Biochemist: A leucine on one of the target's helices lies against this nanobody's CDR1 and CDR2. The target is a Knr4/Smi1-like domain-containing protein from Chromatium okenii.

Its sequence is: MGQRSFKVKASSFIQLQLSVNLPEDYKEFLDTTGYLCFDNISQEIYGYEQGFDIEKLPCVIAATKNNKEDYSLDPTEIVISHANYEDHIIILNTQTSYIFEISLDGYKKKLANSFSDWLSVMLARNEANN

The starting nanobody is: QVQLVESGGGLVQAGGSLRLSCAASGSIISNYVMGWYRQAPGKERELVAAINRPGTITYYADSVKGRFTISRDNAKNTVYLQMNSLKPEDTAVYYCAATGYNGAIAYWGQGTQVTVSS

Computed backbone of the complex, before any changes:
Amino acid sequence: MGQRSFKVKASSFIQLQLSVNLPEDYKEFLDTTGYLCFDNISQEIYGYEQGFDIEKLPCVIAATKNNKEDYSLDPTEIVISHANYEDHIIILNTQTSYIFEISLDGYKKKLANSFSDWLSVMLARNEANN
Amino acid sequence: QVQLVESGGGLVQAGGSLRLSCAASGSIISNYVMGWYRQAPGKERELVAAINRPGTITYYADSVKGRFTISRDNAKNTVYLQMNSLKPEDTAVYYCAATGYNGAIAYWGQGTQVTVSS
């Protein structure tokens, strides 16, 4: 069982499975890195690597589909991380590229204008907590 | 029981065109990411094109970009592959496949032969 012959890029696979058009910076992350864990701040960036169970974390497909109903996610929104605080999650709006922190009770805070800007902040935080 | 049946294959001169169809029965293809795969003698099977469930996002292998077009008609429970500017290198058995939410191929068609002569 499984796919045959040539690998499909992670970004293409995610776009087909979630029916979203991903921003270029997140596509590059998926295709070059796949997934990232920040040990010093105990945080993950969800993505996809060969061998991931797409029904479980840290796969971005699982994160998005498991939270879609409870958080009333728009079809263009995907879940890229957990904020490690209660029910707060971090979403990427694939249409605007904006990054938000949201919670079940309607809390919503814009964190960044793009995935790459948000990732730069996370990298700086991880380095500062070394 | 889901069955996928490909049609439209055959022999064509290089530079010509063919349109493959994949008709499904026993399930609604709108629930699946659909793909066309091909396998030439002595080569591994490869994904040629894929299309998401509503038909709004497509993928193409580099070797067929600009020449092949995947489409689907969910009302007719059918997926298509329009193949233009065919080359001898496109000679293969072409298979329709349905990919489930878990990322695995749930169903394969039986295949249809495409032969492109010089």

Structural biologist: That is target Leu16, touched by binder Val33, Ala50 and Asn52, numbering sequentially rather than by an antibody scheme. All structures and binding outcomes here are computed, not measured.

Biochemist: Is binding enhanced by p.Val33Pro, in CDR1?

Structural biologist: No, predicted binding is greatly diminished. Valine rests against target Leu16, whereas the mutant has no reliable placement. Proline may distort the backbone supporting that contact.

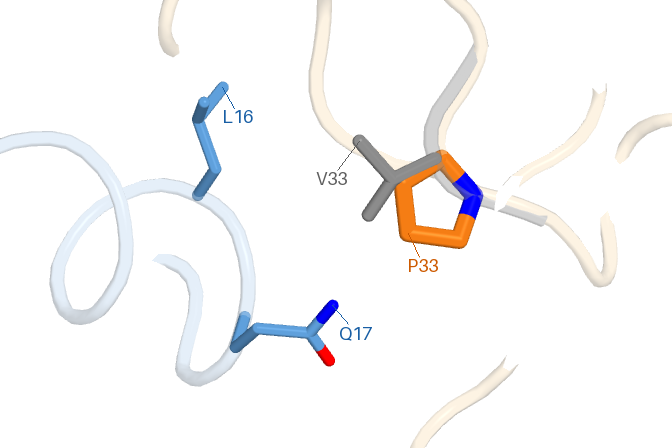
The p.Val33Pro mutant is overlaid on the earlier pose, with the old side chain gray, the new one orange, and target Leu16 and Gln17 blue. Only one of the repeated predictions is pictured each time, with dashes for its possible hydrogen bonds; the text counts only contacts that most of the models share.

Biochemist: I'm considering ordering p.Ala104Gln, in CDR3. Does it bind better or worse?

Structural biologist: Better, as modelled, and it becomes the running best. Alanine has no consistent partner, while glutamine brushes target Gln3 and Arg4. Its longer, polar side chain may suit those polar neighbours.

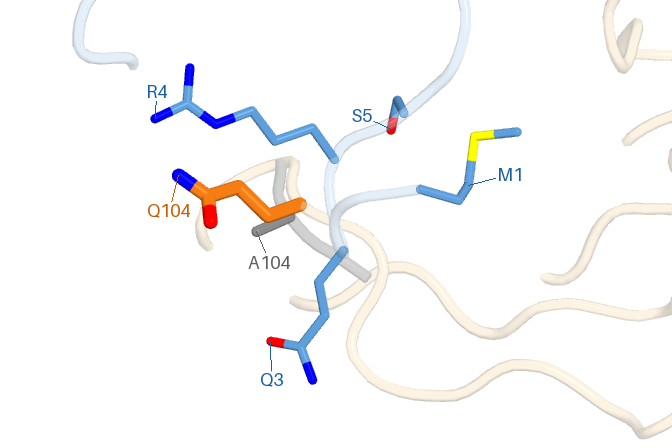
The p.Ala104Gln edit appears with target Met1, Gln3, Arg4 and Ser5.

Biochemist: Which way does p.Ala106Ile, also in CDR3, shift affinity?

Structural biologist: Likely downward. Either residue only grazes target Gln3. Binder Thr99 gains contact with target Phe6 while binder Leu47 loses target Val8, so the added bulk may shift the nanobody unfavorably.

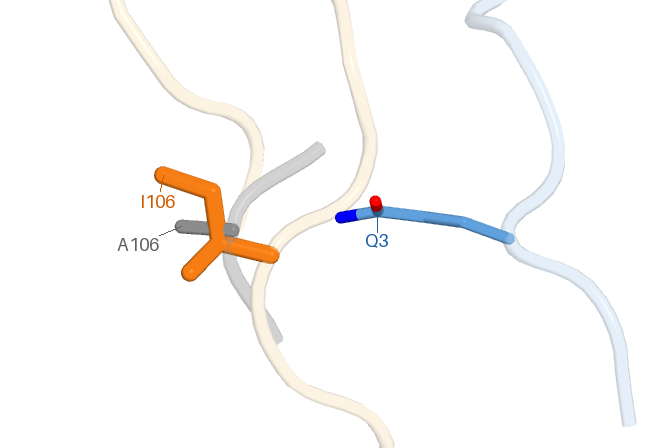
The p.Ala106Ile edit appears with target Gln3.

Biochemist: Would p.Gly100Leu, in CDR3, be worth keeping?

Structural biologist: No, predicted binding declines sharply. Glycine lightly touches target Gln17, and with leucine no convincing complex emerges. The loop may need glycine's small size or backbone freedom.

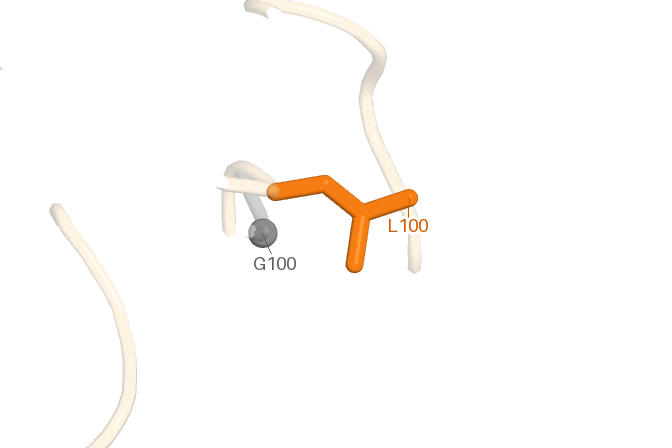
The p.Gly100Leu edit appears with no target residue near enough to draw.

Biochemist: Does p.Tyr59Phe, in CDR2, enhance binding?

Structural biologist: No, predicted binding is essentially unaltered, so tyrosine stays. Tyrosine lies against target Val8 and Ser12, and phenylalanine keeps the Ser12 contact. The hydroxyl seems dispensable.

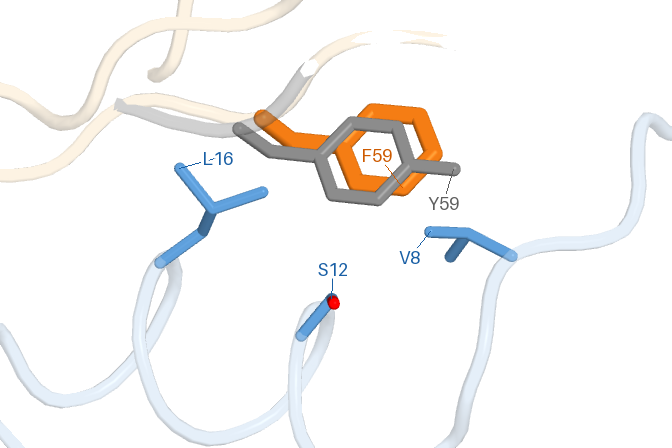
The p.Tyr59Phe edit appears with target Val8, Ser12 and Leu16.

Biochemist: Does p.Ala106Trp bind better or worse than the running best?

Structural biologist: Far worse, by prediction. Alanine skims target Gln3, but the tryptophan mutant cannot be placed with confidence. Together with isoleucine, this suggests bulk is unwelcome here.

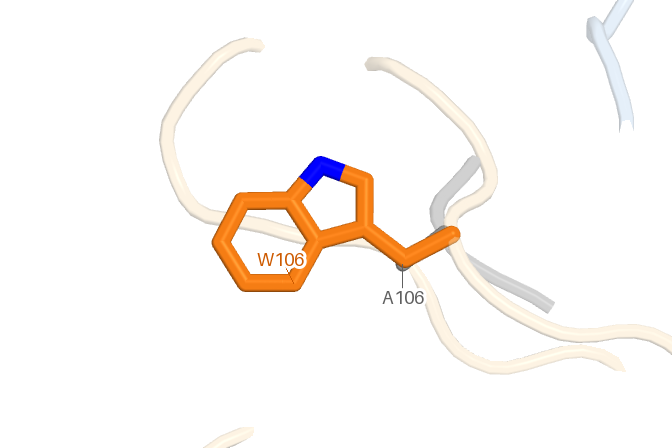
The p.Ala106Trp edit appears with no target residue near enough to draw.

Biochemist: Predict the direction in which p.Tyr59Trp + p.Gly103Glu shifts affinity.

Structural biologist: Neither direction; affinity is likely unchanged, and the pair is set aside. Tryptophan keeps target Val8 but loses Ser12. In CDR3, glutamate trades glycine's faint contacts with target Phe13, Gln17 and Ile54 for equally faint ones with Arg4, Tyr48, Gln50 and Gly51. Binder Leu47 and Ile57 lose target Val8 and Gln15, respectively.

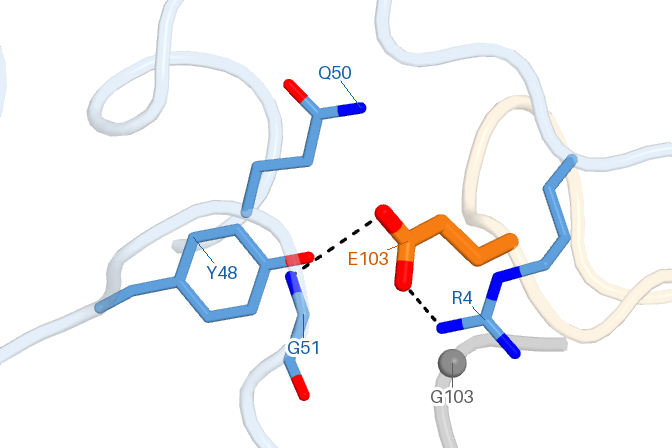
The p.Gly103Glu edit appears with target Arg4, Tyr48, Gln50 and Gly51, the old binder overlaid on the new pose.

Biochemist: Would p.Arg53Lys + p.Tyr59Met, both in CDR2, be worth adopting?

Structural biologist: No, modelled binding falls steeply. Arginine brushes target Leu16 and Gln17, and tyrosine meets Val8 and Ser12, but the mutant finds no dependable fit. Lysine preserves the charge, so losing arginine's hydrogen-bonding geometry, the aromatic ring, or both could be responsible.

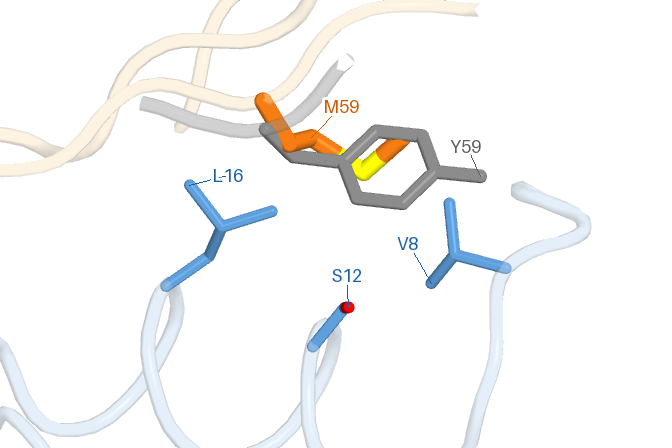
The p.Tyr59Met edit appears with target Val8, Ser12 and Leu16.

Biochemist: Is binding enhanced by p.Tyr59Ala + p.Ile105Asp?

Structural biologist: No, it is predicted to diminish. Alanine only grazes target Ser12 and Leu16, giving up the ring's packing. In CDR3, aspartate loses isoleucine's light touch on target Gln3 and Arg4. Either loss could matter.

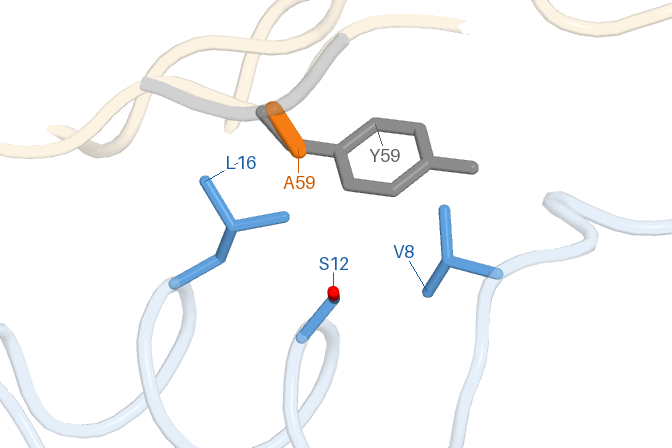
The p.Tyr59Ala edit appears with target Val8, Ser12 and Leu16.

Biochemist: Suppose I order p.Pro54Leu, in CDR2. Better or worse?

Structural biologist: Worse; expected binding drops. Proline just reaches target Ser19, while leucine has no lasting contact. Proline's rigidity may help shape the loop.

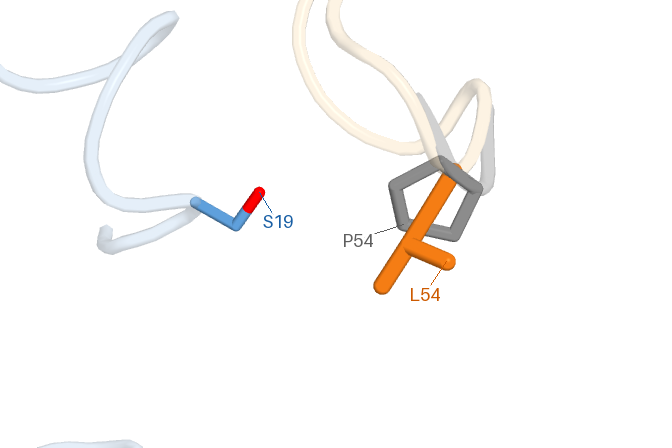
The p.Pro54Leu edit appears with target Ser19.

Biochemist: Which way does p.Ile105Tyr move affinity?

Structural biologist: Likely far downward. Isoleucine skims target Gln3 and Arg4, and tyrosine leaves the binding arrangement uncertain. Its large ring may be hard to accommodate.

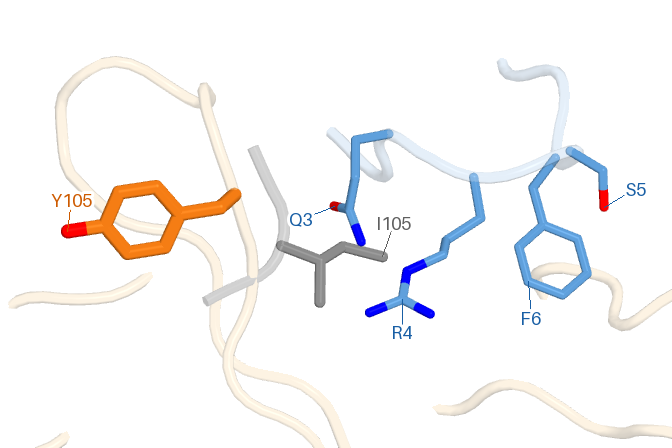
The p.Ile105Tyr edit appears with target Gln3, Arg4, Ser5 and Phe6.

Biochemist: Would p.Asn102Ser + p.Gly103Glu, in CDR3, be worth keeping?

Structural biologist: Yes, predicted binding improves, and both join the running best. Serine lightly touches target Phe13, Gln17 and Ile54, whereas asparagine brushes Ile54 and Glu55. Glutamate goes well beyond glycine's glancing contacts: it packs against target Phe13 and Gln50 and hydrogen-bonds to Tyr48 and the Gly51 backbone. Binder Glu103 and Ile105 also form backbone-to-backbone hydrogen bonds with target Phe6 and Arg4, respectively, and binder Val33 meets Phe6.

Glutamate gives no net gain in its earlier pairing with Trp59, so serine may help it settle, but neither edit is tested alone.

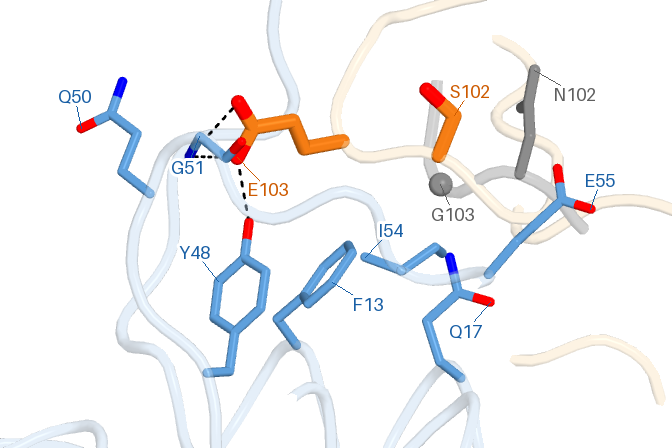
The p.Asn102Ser + p.Gly103Glu edits appear with target Phe13, Gln17, Tyr48, Gln50, Gly51, Ile54 and Glu55.

Biochemist: Does p.Gly100Val enhance binding?

Structural biologist: No, computed binding is greatly diminished. Glycine's backbone now hydrogen-bonds to target Gln17. Valine merely grazes that residue, and binder Val33 loses target Leu16. As with leucine, a side chain here probably disturbs the loop.

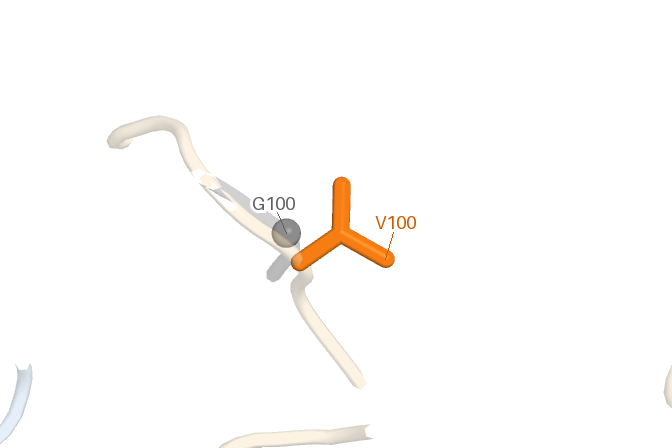
The p.Gly100Val edit appears with no target residue near enough to draw.

Biochemist: Does p.Ile105Pro bind better or worse than the running best?

Structural biologist: Better, by prediction, and it is carried forward. Isoleucine lies along target Arg4, Ser5 and Phe6, with a backbone hydrogen bond to Arg4; proline only brushes Phe6. Binder Val33, Leu47 and Ala50 also lose their packing against target Phe6. These contacts don't explain the gain, though proline might stiffen CDR3 in a useful shape.

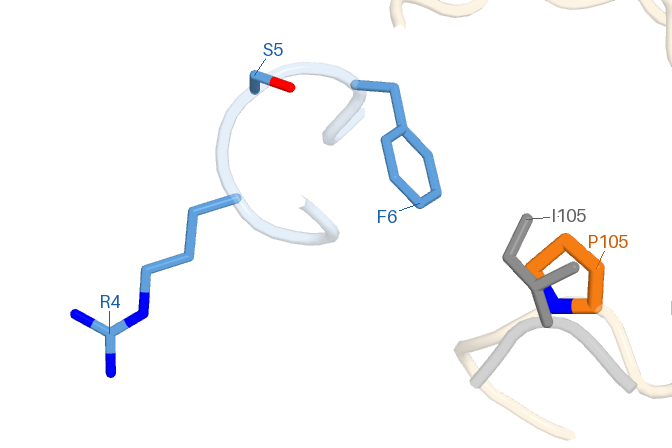
The p.Ile105Pro edit appears with target Arg4, Ser5 and Phe6.

Biochemist: In which direction does p.Asn52Ser + p.Tyr59Trp, in CDR2, shift affinity?

Structural biologist: Upward; affinity likely rises, and both are kept. Serine retains asparagine's contact with target Leu16 and hydrogen bond to Ser19, and adds packing against Ser19. Tryptophan keeps target Val8, reaches Leu16 and hydrogen-bonds to Ser12. Binder Val33 gains target Gln17, binder Ile57 gains target Leu16, and binder Thr56 hydrogen-bonds to target Ser19.

A smaller residue paired with a broader ring may seat CDR2 more snugly on the helix. Tryptophan's earlier pairing is neutral, so I can't credit it alone.

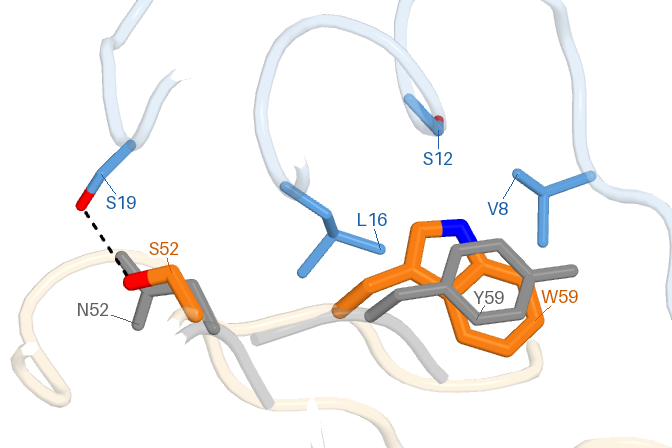
The p.Asn52Ser + p.Tyr59Trp edits appear with target Val8, Ser12, Leu16 and Ser19.

Biochemist: Would p.Ile57Glu, in CDR2, be worth adopting?

Structural biologist: No, predicted binding declines. Glutamate keeps target Ser19, Val20 and Asn21 but loses isoleucine's contacts with Gln15 and Leu16. A charged group probably suits this partly hydrophobic patch less well.

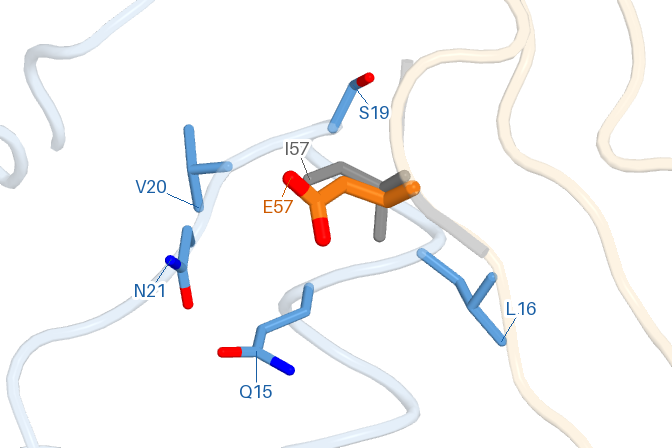
The p.Ile57Glu edit appears with target Gln15, Leu16, Ser19, Val20 and Asn21.

Biochemist: Is binding enhanced by p.Val33Gln + p.Gly100Ser?

Structural biologist: No, modelled binding is much diminished. Valine sits against target Leu16 and Gln17, and glycine's backbone bonds to Gln17, whereas the mutant has no trustworthy placement. Polarity beside the leucine, crowding in CDR3, or both may be to blame.

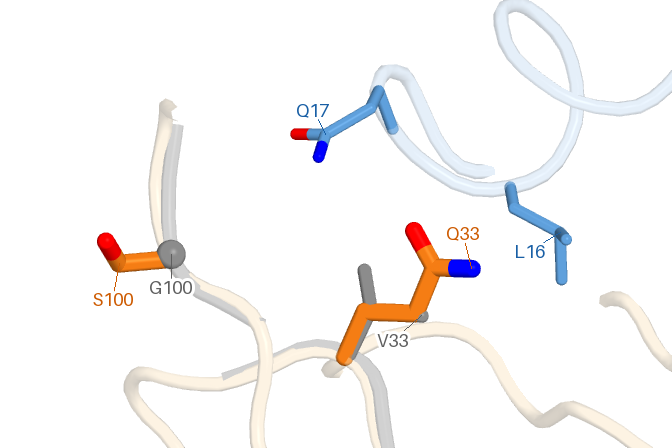
The p.Val33Gln + p.Gly100Ser mutant is overlaid on the earlier pose, with target Leu16 and Gln17.

Biochemist: If I order p.Arg53Tyr, should I expect better or worse binding?

Structural biologist: Expect far worse. Arginine now hydrogen-bonds to both the side chain and backbone of target Gln17. Tyrosine instead makes a bond from its own backbone to target Ser19, while binder Pro54 and Tyr101 lose target Ser19 and Ile61, respectively. A stiff ring probably cannot replace arginine's flexible reach and hydrogen-bond donors.

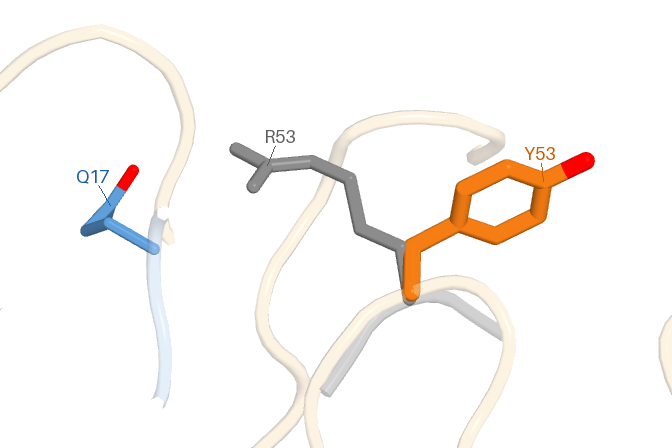
The p.Arg53Tyr edit appears with target Gln17.

Biochemist: Which design is best overall?

Structural biologist: The one carrying p.Asn52Ser + p.Tyr59Trp + p.Asn102Ser + p.Gly103Glu + p.Ala104Gln + p.Ile105Pro. It is predicted to bind far better than the start, with a confidently modelled interface.

Its sequence is: QVQLVESGGGLVQAGGSLRLSCAASGSIISNYVMGWYRQAPGKERELVAAISRPGTITWYADSVKGRFTISRDNAKNTVYLQMNSLKPEDTAVYYCAATGYSEQPAYWGQGTQVTVSS

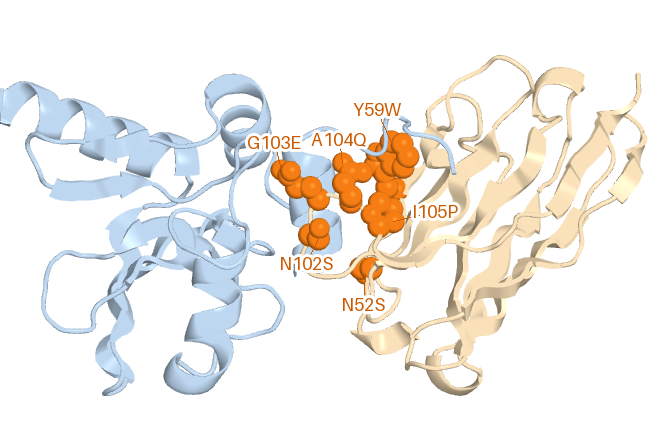
The whole final complex shows the target in pale blue, the binder in pale orange, and side chains that differ from the start as orange spheres.

Biochemist: So what does this target want from a binder?

Structural biologist: The predictions favor hydrophobic cover around target Leu16, from binder Val33, Ala50, Ile57 and an aromatic residue at 59. Hydrogen bonds surround that patch: binder Arg53 and the Gly100 backbone engage target Gln17, while the small, polar Ser52 and Thr56 of the binder engage target Ser19.

In CDR3, they favor Ser102 paired with Glu103, which bonds to target Tyr48 and Gly51, followed by glutamine at 104 and proline at 105. Binder Tyr101 lies against target Ile54, Ile61 and Lys65, though no mutant tests it.

On the binder, they argue against replacing Gly100, adding bulk at 106, or introducing proline at 33, tyrosine at 53 or 105, leucine at 54, or glutamate at 57.